# Designing a nanobody against an HTH hxlR-type domain-containing protein

The target was an HTH hxlR-type domain-containing protein: MSGMAVGRRAGSYVCGVDAAMDVIGGKWKVLILWALSERPHRFGELRRAVPGVTEKVLAAHLRELEADGIVHRREYEEVPPRVEYSLTPRGVALNEALEPLGAWGKANVLGQAPEPVA

The starting nanobody, numbered sequentially along its chain, was: QVQLQESGGGLVQAGGSLRLSCTTSGFTSIPLYVSWFRQAPGEEREFVGRIVGESGSTRYADSVKGRFTISRDNAKNTFYLQMNSLKTEDTAVYYCAAFDSEEGPRYWGQGTQVTVSS

Predicted complex (target, then binder):
Amino acid sequence: MSGMAVGRRAGSYVCGVDAAMDVIGGKWKVLILWALSERPHRFGELRRAVPGVTEKVLAAHLRELEADGIVHRREYEEVPPRVEYSLTPRGVALNEALEPLGAWGKANVLGQAPEPVA
Amino acid sequence: QVQLQESGGGLVQAGGSLRLSCTTSGFTSIPLYVSWFRQAPGEEREFVGRIVGESGSTRYADSVKGRFTISRDNAKNTFYLQMNSLKTEDTAVYYCAAFDSEEGPRYWGQGTQVTVSS
Repeated sequence: MSGMAVGRRAGSYVCGVDAAMDVIGGKWKVLILWALSERPHRFGELRRAVPGVTEKVLAAHLRELEADGIVHRREYEEVPPRVEYSLTPRGVALNEALEPLGAWGKANVLGQAPEPVA
Repeated sequence: QVQLQESGGGLVQAGGSLRLSCTTSGFTSIPLYVSWFRQAPGEEREFVGRIVGESGSTRYADSVKGRFTISRDNAKNTFYLQMNSLKTEDTAVYYCAAFDSEEGPRYWGQGTQVTVSS
């Protein structure tokens, strides 16, 4: 019996939202994407930006996001090495696709007023 | 090569307005996104807001929401930070940063001083 990695269902999606949830599923991935929408982050910065995540879980999520082409990991030449995580163009597009969902959550779960008329 | 240049800083009275510019040059395509940061004396650099290069989607820090607006002029390769209802707490050196493709270098401007007097 193969354990379901924190992973994906190959070829069995019902719809586009089903497929998208497979990418962003997990307890912390959307919070990681939110933090990275501001700027690249080092691992420690992400840990502080995502309350309650453990180092093991954060590392696993970053590997999955990298494998899905959402996050890019870059190691800079210095001593000790500096590692930064950033959004790929695919990751930026994913964050933009999530914005209406976030607006829905603010209005319908958090009780915040809809975005003002410009 | 790739360069960023901030301009438009200066001295302004509380309640006033100021528009900063970030001119980009040497990019082969519009940057993936451009972020504004600020640094007050003795403080760490603080996120102000960002604009996605292609879509124009914006996001702001809570401390500036409703007062600051980021925009762009693609014909001039320039990004703007319109700052309204300025407070003395907005006094800082303001920086823009541009992020190219997922493999591209990260670029920072030299900063422009904004001083808000009471």

All structures and binding effects described here were predicted by computation, and none was measured in a laboratory.

## The CDR1 and CDR3 loops

The first mutant combined Ser29 to Gly in CDR1 with Pro105 to Leu in CDR3. Ser29 had no lasting target contact, and Pro105 only grazed target Arg74. Predicted binding was improved, and this mutant became the incumbent, the design on which further swaps were made. Neither new residue held a steady contact, but binder Ser101 now met target His72 and hydrogen-bonded to the Leu87 backbone. Removing the proline may have let CDR3 settle differently, although the two swaps were not separated.

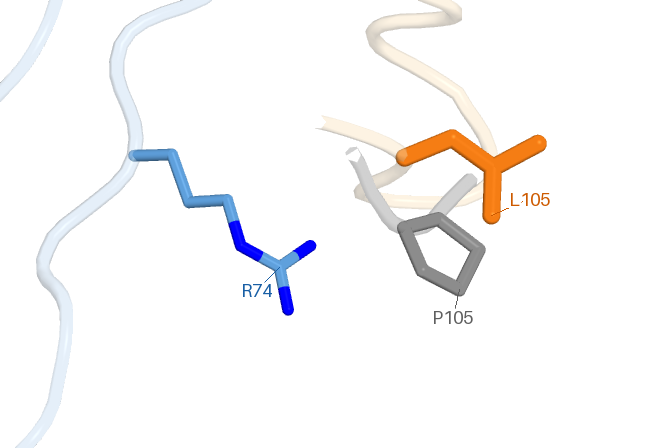
Pro105 to Leu near target Arg74, with the old side chain gray, the new one orange and target residues blue. Dashes in these pictures mark polar contacts in a single prediction; the text counts only contacts that most of the models share.

Next came Arg106 to Phe. The arginine lay against target Tyr76 and formed a salt bridge with Glu84, but also sat near the positive Arg82. The swap was predicted to boost binding greatly and was kept. Phe106 rested on target Arg39 and Pro40, and binder Phe37 gained a contact with target Glu38. The ring probably suited the proline and the hydrocarbon stretch of Arg39, while also removing a charge repulsion.

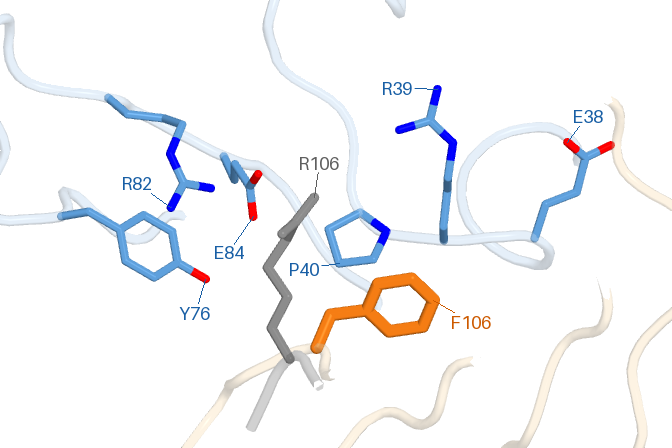
Arg106 to Phe among target Arg39, Pro40, Tyr76, Arg82 and Glu84.

## CDR2 and its neighboring loops

Arg50 to Asp, Glu103 to Trp and Leu105 to Ile were tried together. In the incumbent, Arg50 paired with target Glu99, the Glu103 backbone hydrogen-bonded to target Arg74, and Leu105 now touched target Arg74 and Tyr76. The calculation strongly disfavored this mutant. No reliable arrangement of the complex emerged, so the cause was uncertain, but an aspartate facing Glu99 would plausibly turn attraction into repulsion.

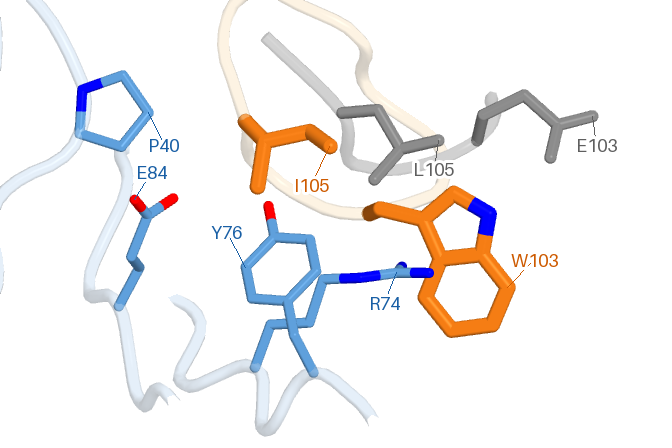
Leu105 to Ile and Glu103 to Trp, overlaid on the incumbent's pose beside target Pro40, Arg74, Tyr76 and Glu84.

A single swap, Arg50 to Tyr, again replaced the partner of target Glu99. Predicted binding was reduced. The tyrosine leaned on target Ser37, but the salt bridge disappeared, as did hydrogen bonds from binder Ser57 to target Glu99 and from binder Arg59 to the target Trp34 backbone. The new packing apparently could not repay the damage to this polar network.

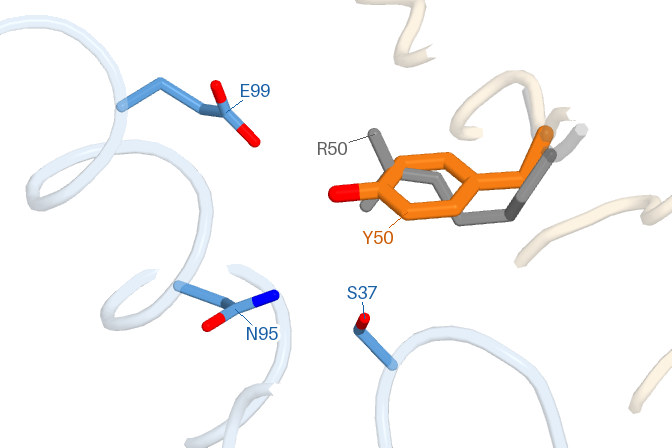
Arg50 to Tyr with target Ser37, Asn95 and Glu99.

Another mutant carried Ser35 to Trp, Ser55 to Arg and Leu105 to Ile. The serines hydrogen-bonded to the target's Glu38 backbone and Glu96, respectively, while Leu105 lay on target Arg74 and Tyr76. It was expected to be a much weaker binder. Its position on the target was too uncertain to assign contacts. Tryptophan may have been too large for the space at position 35, but no swap could be blamed alone.

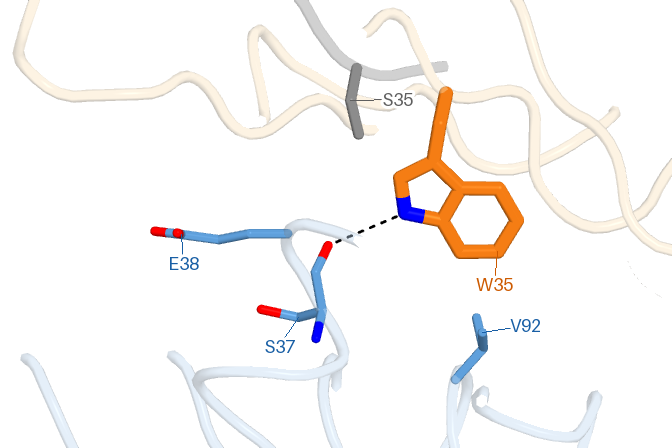
Ser35 to Trp beside target Ser37, Glu38 and Val92.

## CDR3 and the target strands

Phe99 to Gln, Glu102 to Lys and Gly104 to Leu were then combined. Phe99 contacted target Pro40 and Ser86, Glu102 had no steady partner, and Gly104 brushed target Arg74 and Tyr76. The set was computed to be favorable, and all three swaps entered the incumbent. Gln99 hydrogen-bonded to the target Leu87 backbone, Leu104 nestled against target His72, Thr88 and Pro89, and Lys102 stayed free. The added packing, the hydrogen bond or both could have accounted for the gain.

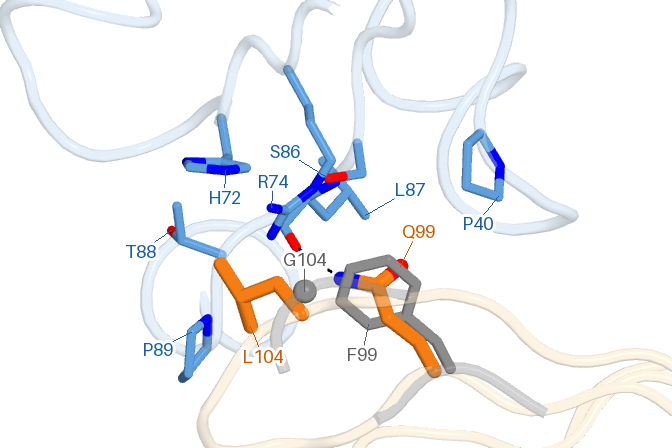
Gly104 to Leu and Phe99 to Gln with target Pro40, His72, Leu87, Thr88 and Pro89.

## The tip of CDR2

Glu54 to Gly removed a side chain that had no persistent contact with the target. Predicted binding was essentially unchanged, and the incumbent kept Glu54. Glycine found no partner either, suggesting that this position contributed little.

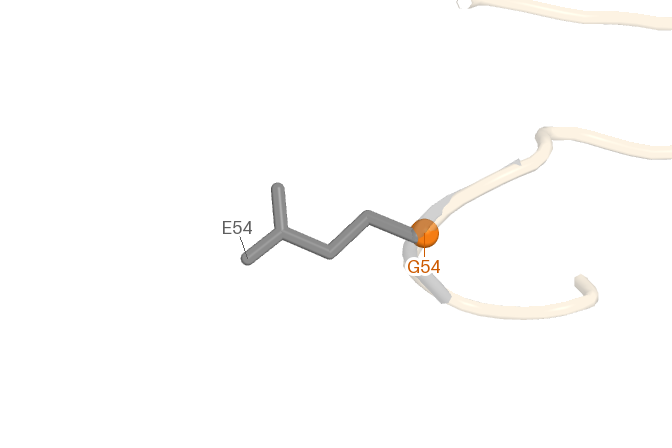
Glu54 to Gly, with no target residue near enough to draw.

## Around the target's Pro40 and Pro89

Leu105 to Arg was paired with Phe106 to Met. The leucine lay against target Arg74, and the phenylalanine against target Arg39 and Pro40. The pair was predicted to diminish binding. Met106 retained both partners, whereas Arg105 only skimmed Arg74. Placing two positive charges close together may have been costly, as may exchanging a flat ring for a flexible chain.

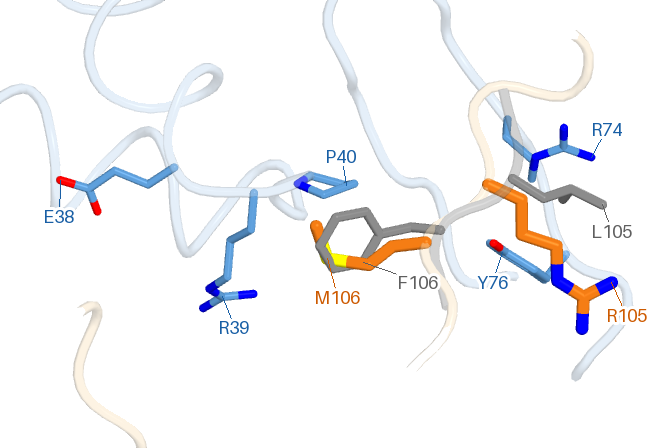
Phe106 to Met and Leu105 to Arg near target Arg39, Pro40, Arg74 and Tyr76.

The next mutant joined Leu32 to Trp with Arg59 to Tyr. Leu32 touched target Pro89 and Val92. Arg59 lay along target Trp34, hydrogen-bonded to its backbone and to Ser37, and formed a salt bridge with Glu38. Predicted binding was sharply reduced, and the complex could not be modelled with confidence. Tyrosine probably could not reproduce the arginine's charged network, and tryptophan may have crowded its site.

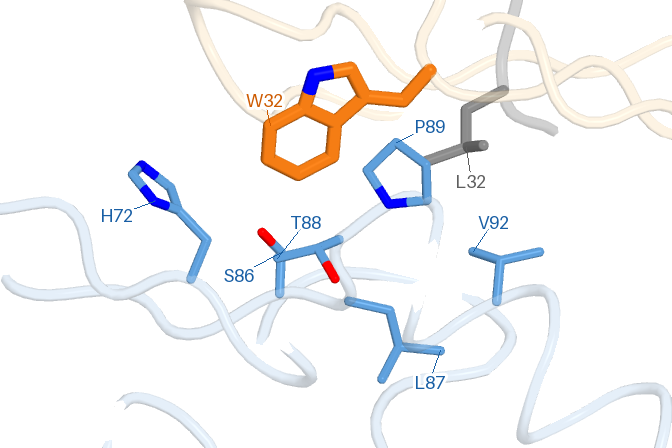
Leu32 to Trp with target His72, Leu87, Pro89 and Val92.

Phe106 to Gln changed only the ring resting on target Arg39 and Pro40. This was computed to be highly unfavorable. Gln106 touched Pro40 but not Arg39, and binder Gln99 lost its hydrogen bond to target Leu87. Because the swap stood alone, it showed the importance of position 106, where a broad nonpolar face seemed better suited than an amide.

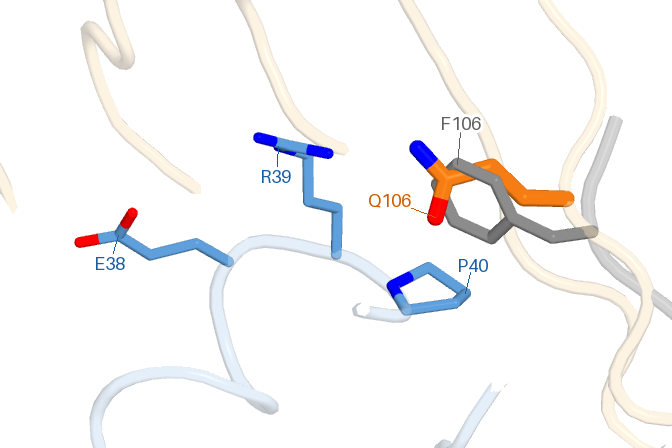
Phe106 to Gln beside target Glu38, Arg39 and Pro40.

Val52 to Arg, Arg59 to Tyr and Leu104 to Phe followed. Val52 sat on target Val92 and Glu96, Arg59 engaged target Trp34, Ser37 and Glu38, and Leu104 covered target His72, Thr88 and Pro89. A far weaker binder was expected. There was no trustworthy model of its contacts. Both mutants containing Tyr59 had fared badly, which cast suspicion on that swap, though added bulk at 52 or 104 could also have mattered.

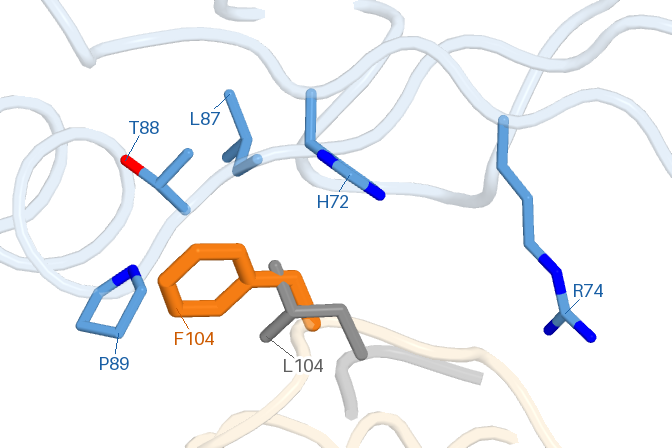
Leu104 to Phe among target His72, Arg74, Leu87, Thr88 and Pro89.

Gln99 to Leu replaced the side chain that hydrogen-bonded to the target Leu87 backbone. The calculation was roughly indifferent, so Gln99 stayed. Leucine made only glancing contact with target Pro40, Ser86 and Leu87, while binder Tyr33 gained a hydrogen bond to the target Leu36 backbone. Either the glutamine's bond was worth little or the new contacts offset its loss.

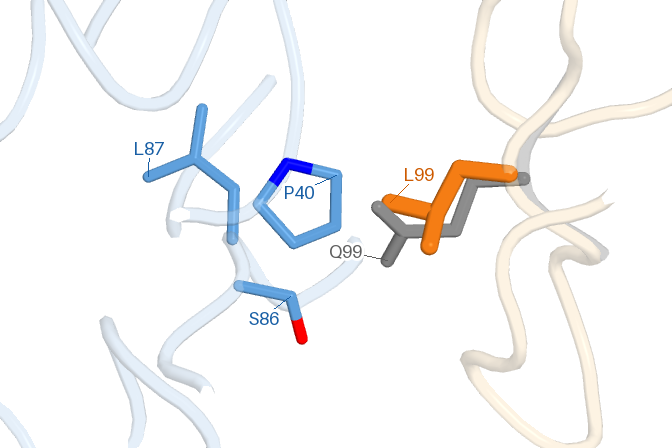
Gln99 to Leu near target Pro40, Ser86 and Leu87.

Gln99 to Leu returned alongside Leu104 to Gln and Phe106 to Glu. The old residues engaged, respectively, the target's Leu87 backbone, its patch of His72, Thr88 and Pro89, and its Arg39 and Pro40. This mutant was disfavored by the calculation. Leu99 touched target Ser86, and Gln104 missed Pro89. Glu106 kept both partners and formed a salt bridge with Arg39, but approached the negative target Glu84. Repulsion and poorer nonpolar packing may have outweighed the new ion pair.

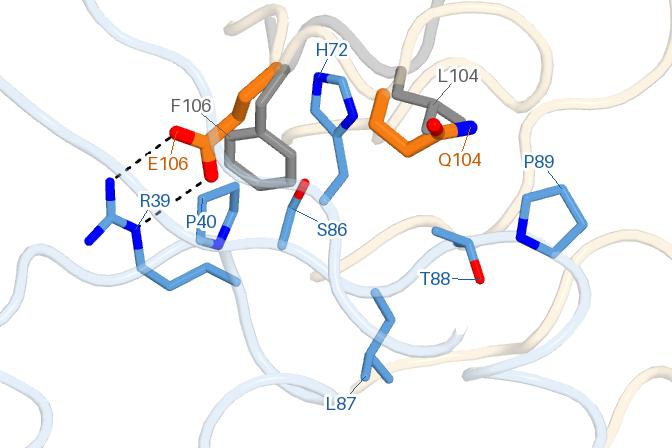
Leu104 to Gln and Phe106 to Glu with target Arg39, Pro40, His72, Thr88 and Pro89.

Ser101 to Leu enlarged a residue that by then only just reached target Pro89. Predicted binding stayed about the same, and the serine was retained. Leucine did settle against Pro89, but perhaps buried too little surface to matter.

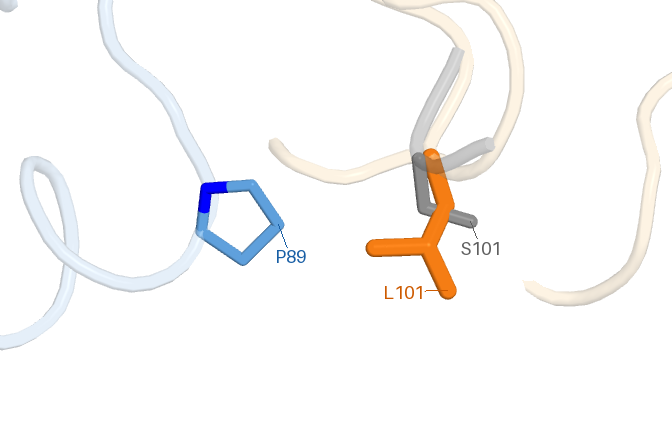
Ser101 to Leu next to target Pro89.

Leu104 to Met and Phe106 to Ala altered the residues covering two target patches, His72, Thr88 and Pro89 in the first and Arg39 and Pro40 in the second. Together they were predicted to diminish binding greatly. Met104 lost Pro89, and Ala106 reached only Pro40. Thinner coverage of one or both patches was the likely cause.

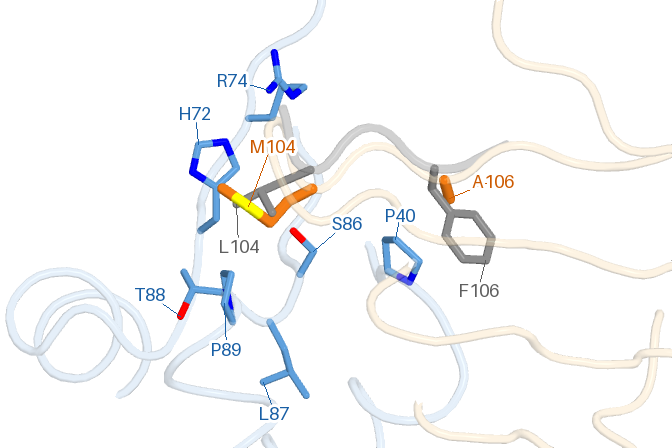
Leu104 to Met and Phe106 to Ala near target Pro40, His72, Thr88 and Pro89.

Ser101 to Ile came with Phe106 to Ile. The serine grazed target Pro89, and the ring spanned target Arg39 and Pro40. The combination was computed to be very unfavorable. Ile101 contacted Pro89, but Ile106 lost Arg39, and the bond from binder Gln99 to target Leu87 disappeared. Since leucine had been tolerated at 101, position 106 was the likelier cause, suggesting that hydrophobicity without the ring's reach was insufficient.

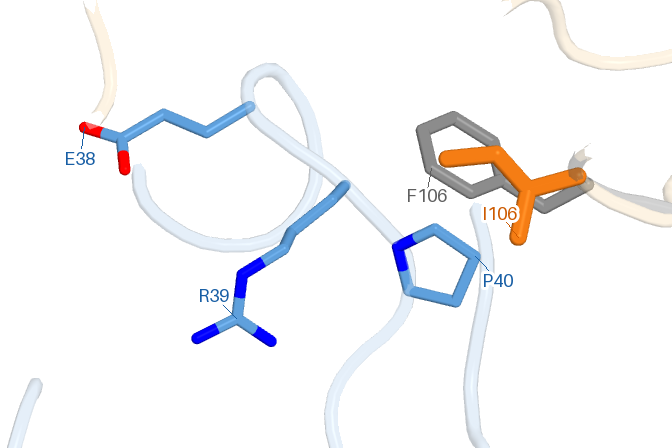
Phe106 to Ile beside target Glu38, Arg39 and Pro40.

## The interface as a whole

The best design carried Ser29 to Gly, Phe99 to Gln, Glu102 to Lys, Gly104 to Leu, Pro105 to Leu and Arg106 to Phe. It was expected to be a much stronger binder than the starting nanobody, and its interface was modelled with confidence.

Its sequence was: QVQLQESGGGLVQAGGSLRLSCTTSGFTGIPLYVSWFRQAPGEEREFVGRIVGESGSTRYADSVKGRFTISRDNAKNTFYLQMNSLKTEDTAVYYCAAQDSKELLFYWGQGTQVTVSS

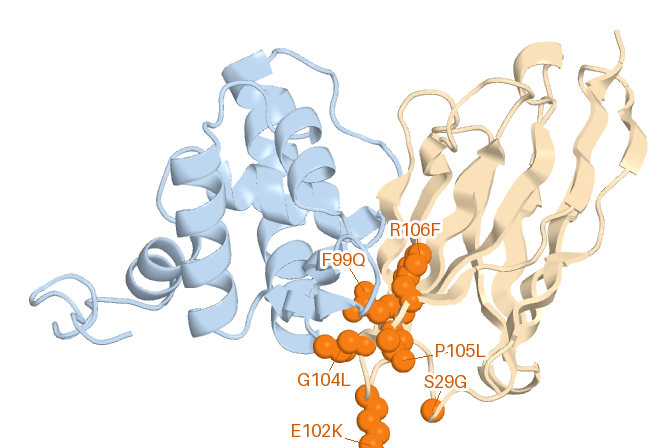
The final complex, with the target pale blue, the binder pale orange and side chains that differ from the start as orange spheres.

The predictions most clearly favored phenylalanine at binder position 106, spanning target Arg39 and Pro40. Mutants that lost its Arg39 contact fared worse than those that kept it, although most carried other swaps. The favored design also placed leucines at 104, against target His72, Thr88 and Pro89, and at 105, against target Arg74, but neither was tested alone. Position 99 accepted glutamine or leucine, and the single swaps at 54 and 101 made little difference.

Outside CDR3, the calculation favored keeping positive side chains at binder 50 and, less certainly, 59, facing target Glu99 and Glu38. Small hydrogen-bonding serines at binder 35, 55 and 57, compact nonpolar residues at 32 and 52, and framework aromatics at 37, 47 and 108 supported the modelled interface. The predictions argued against removing those two arginines, giving up the ring at 106, or introducing several bulky side chains where smaller ones already fitted.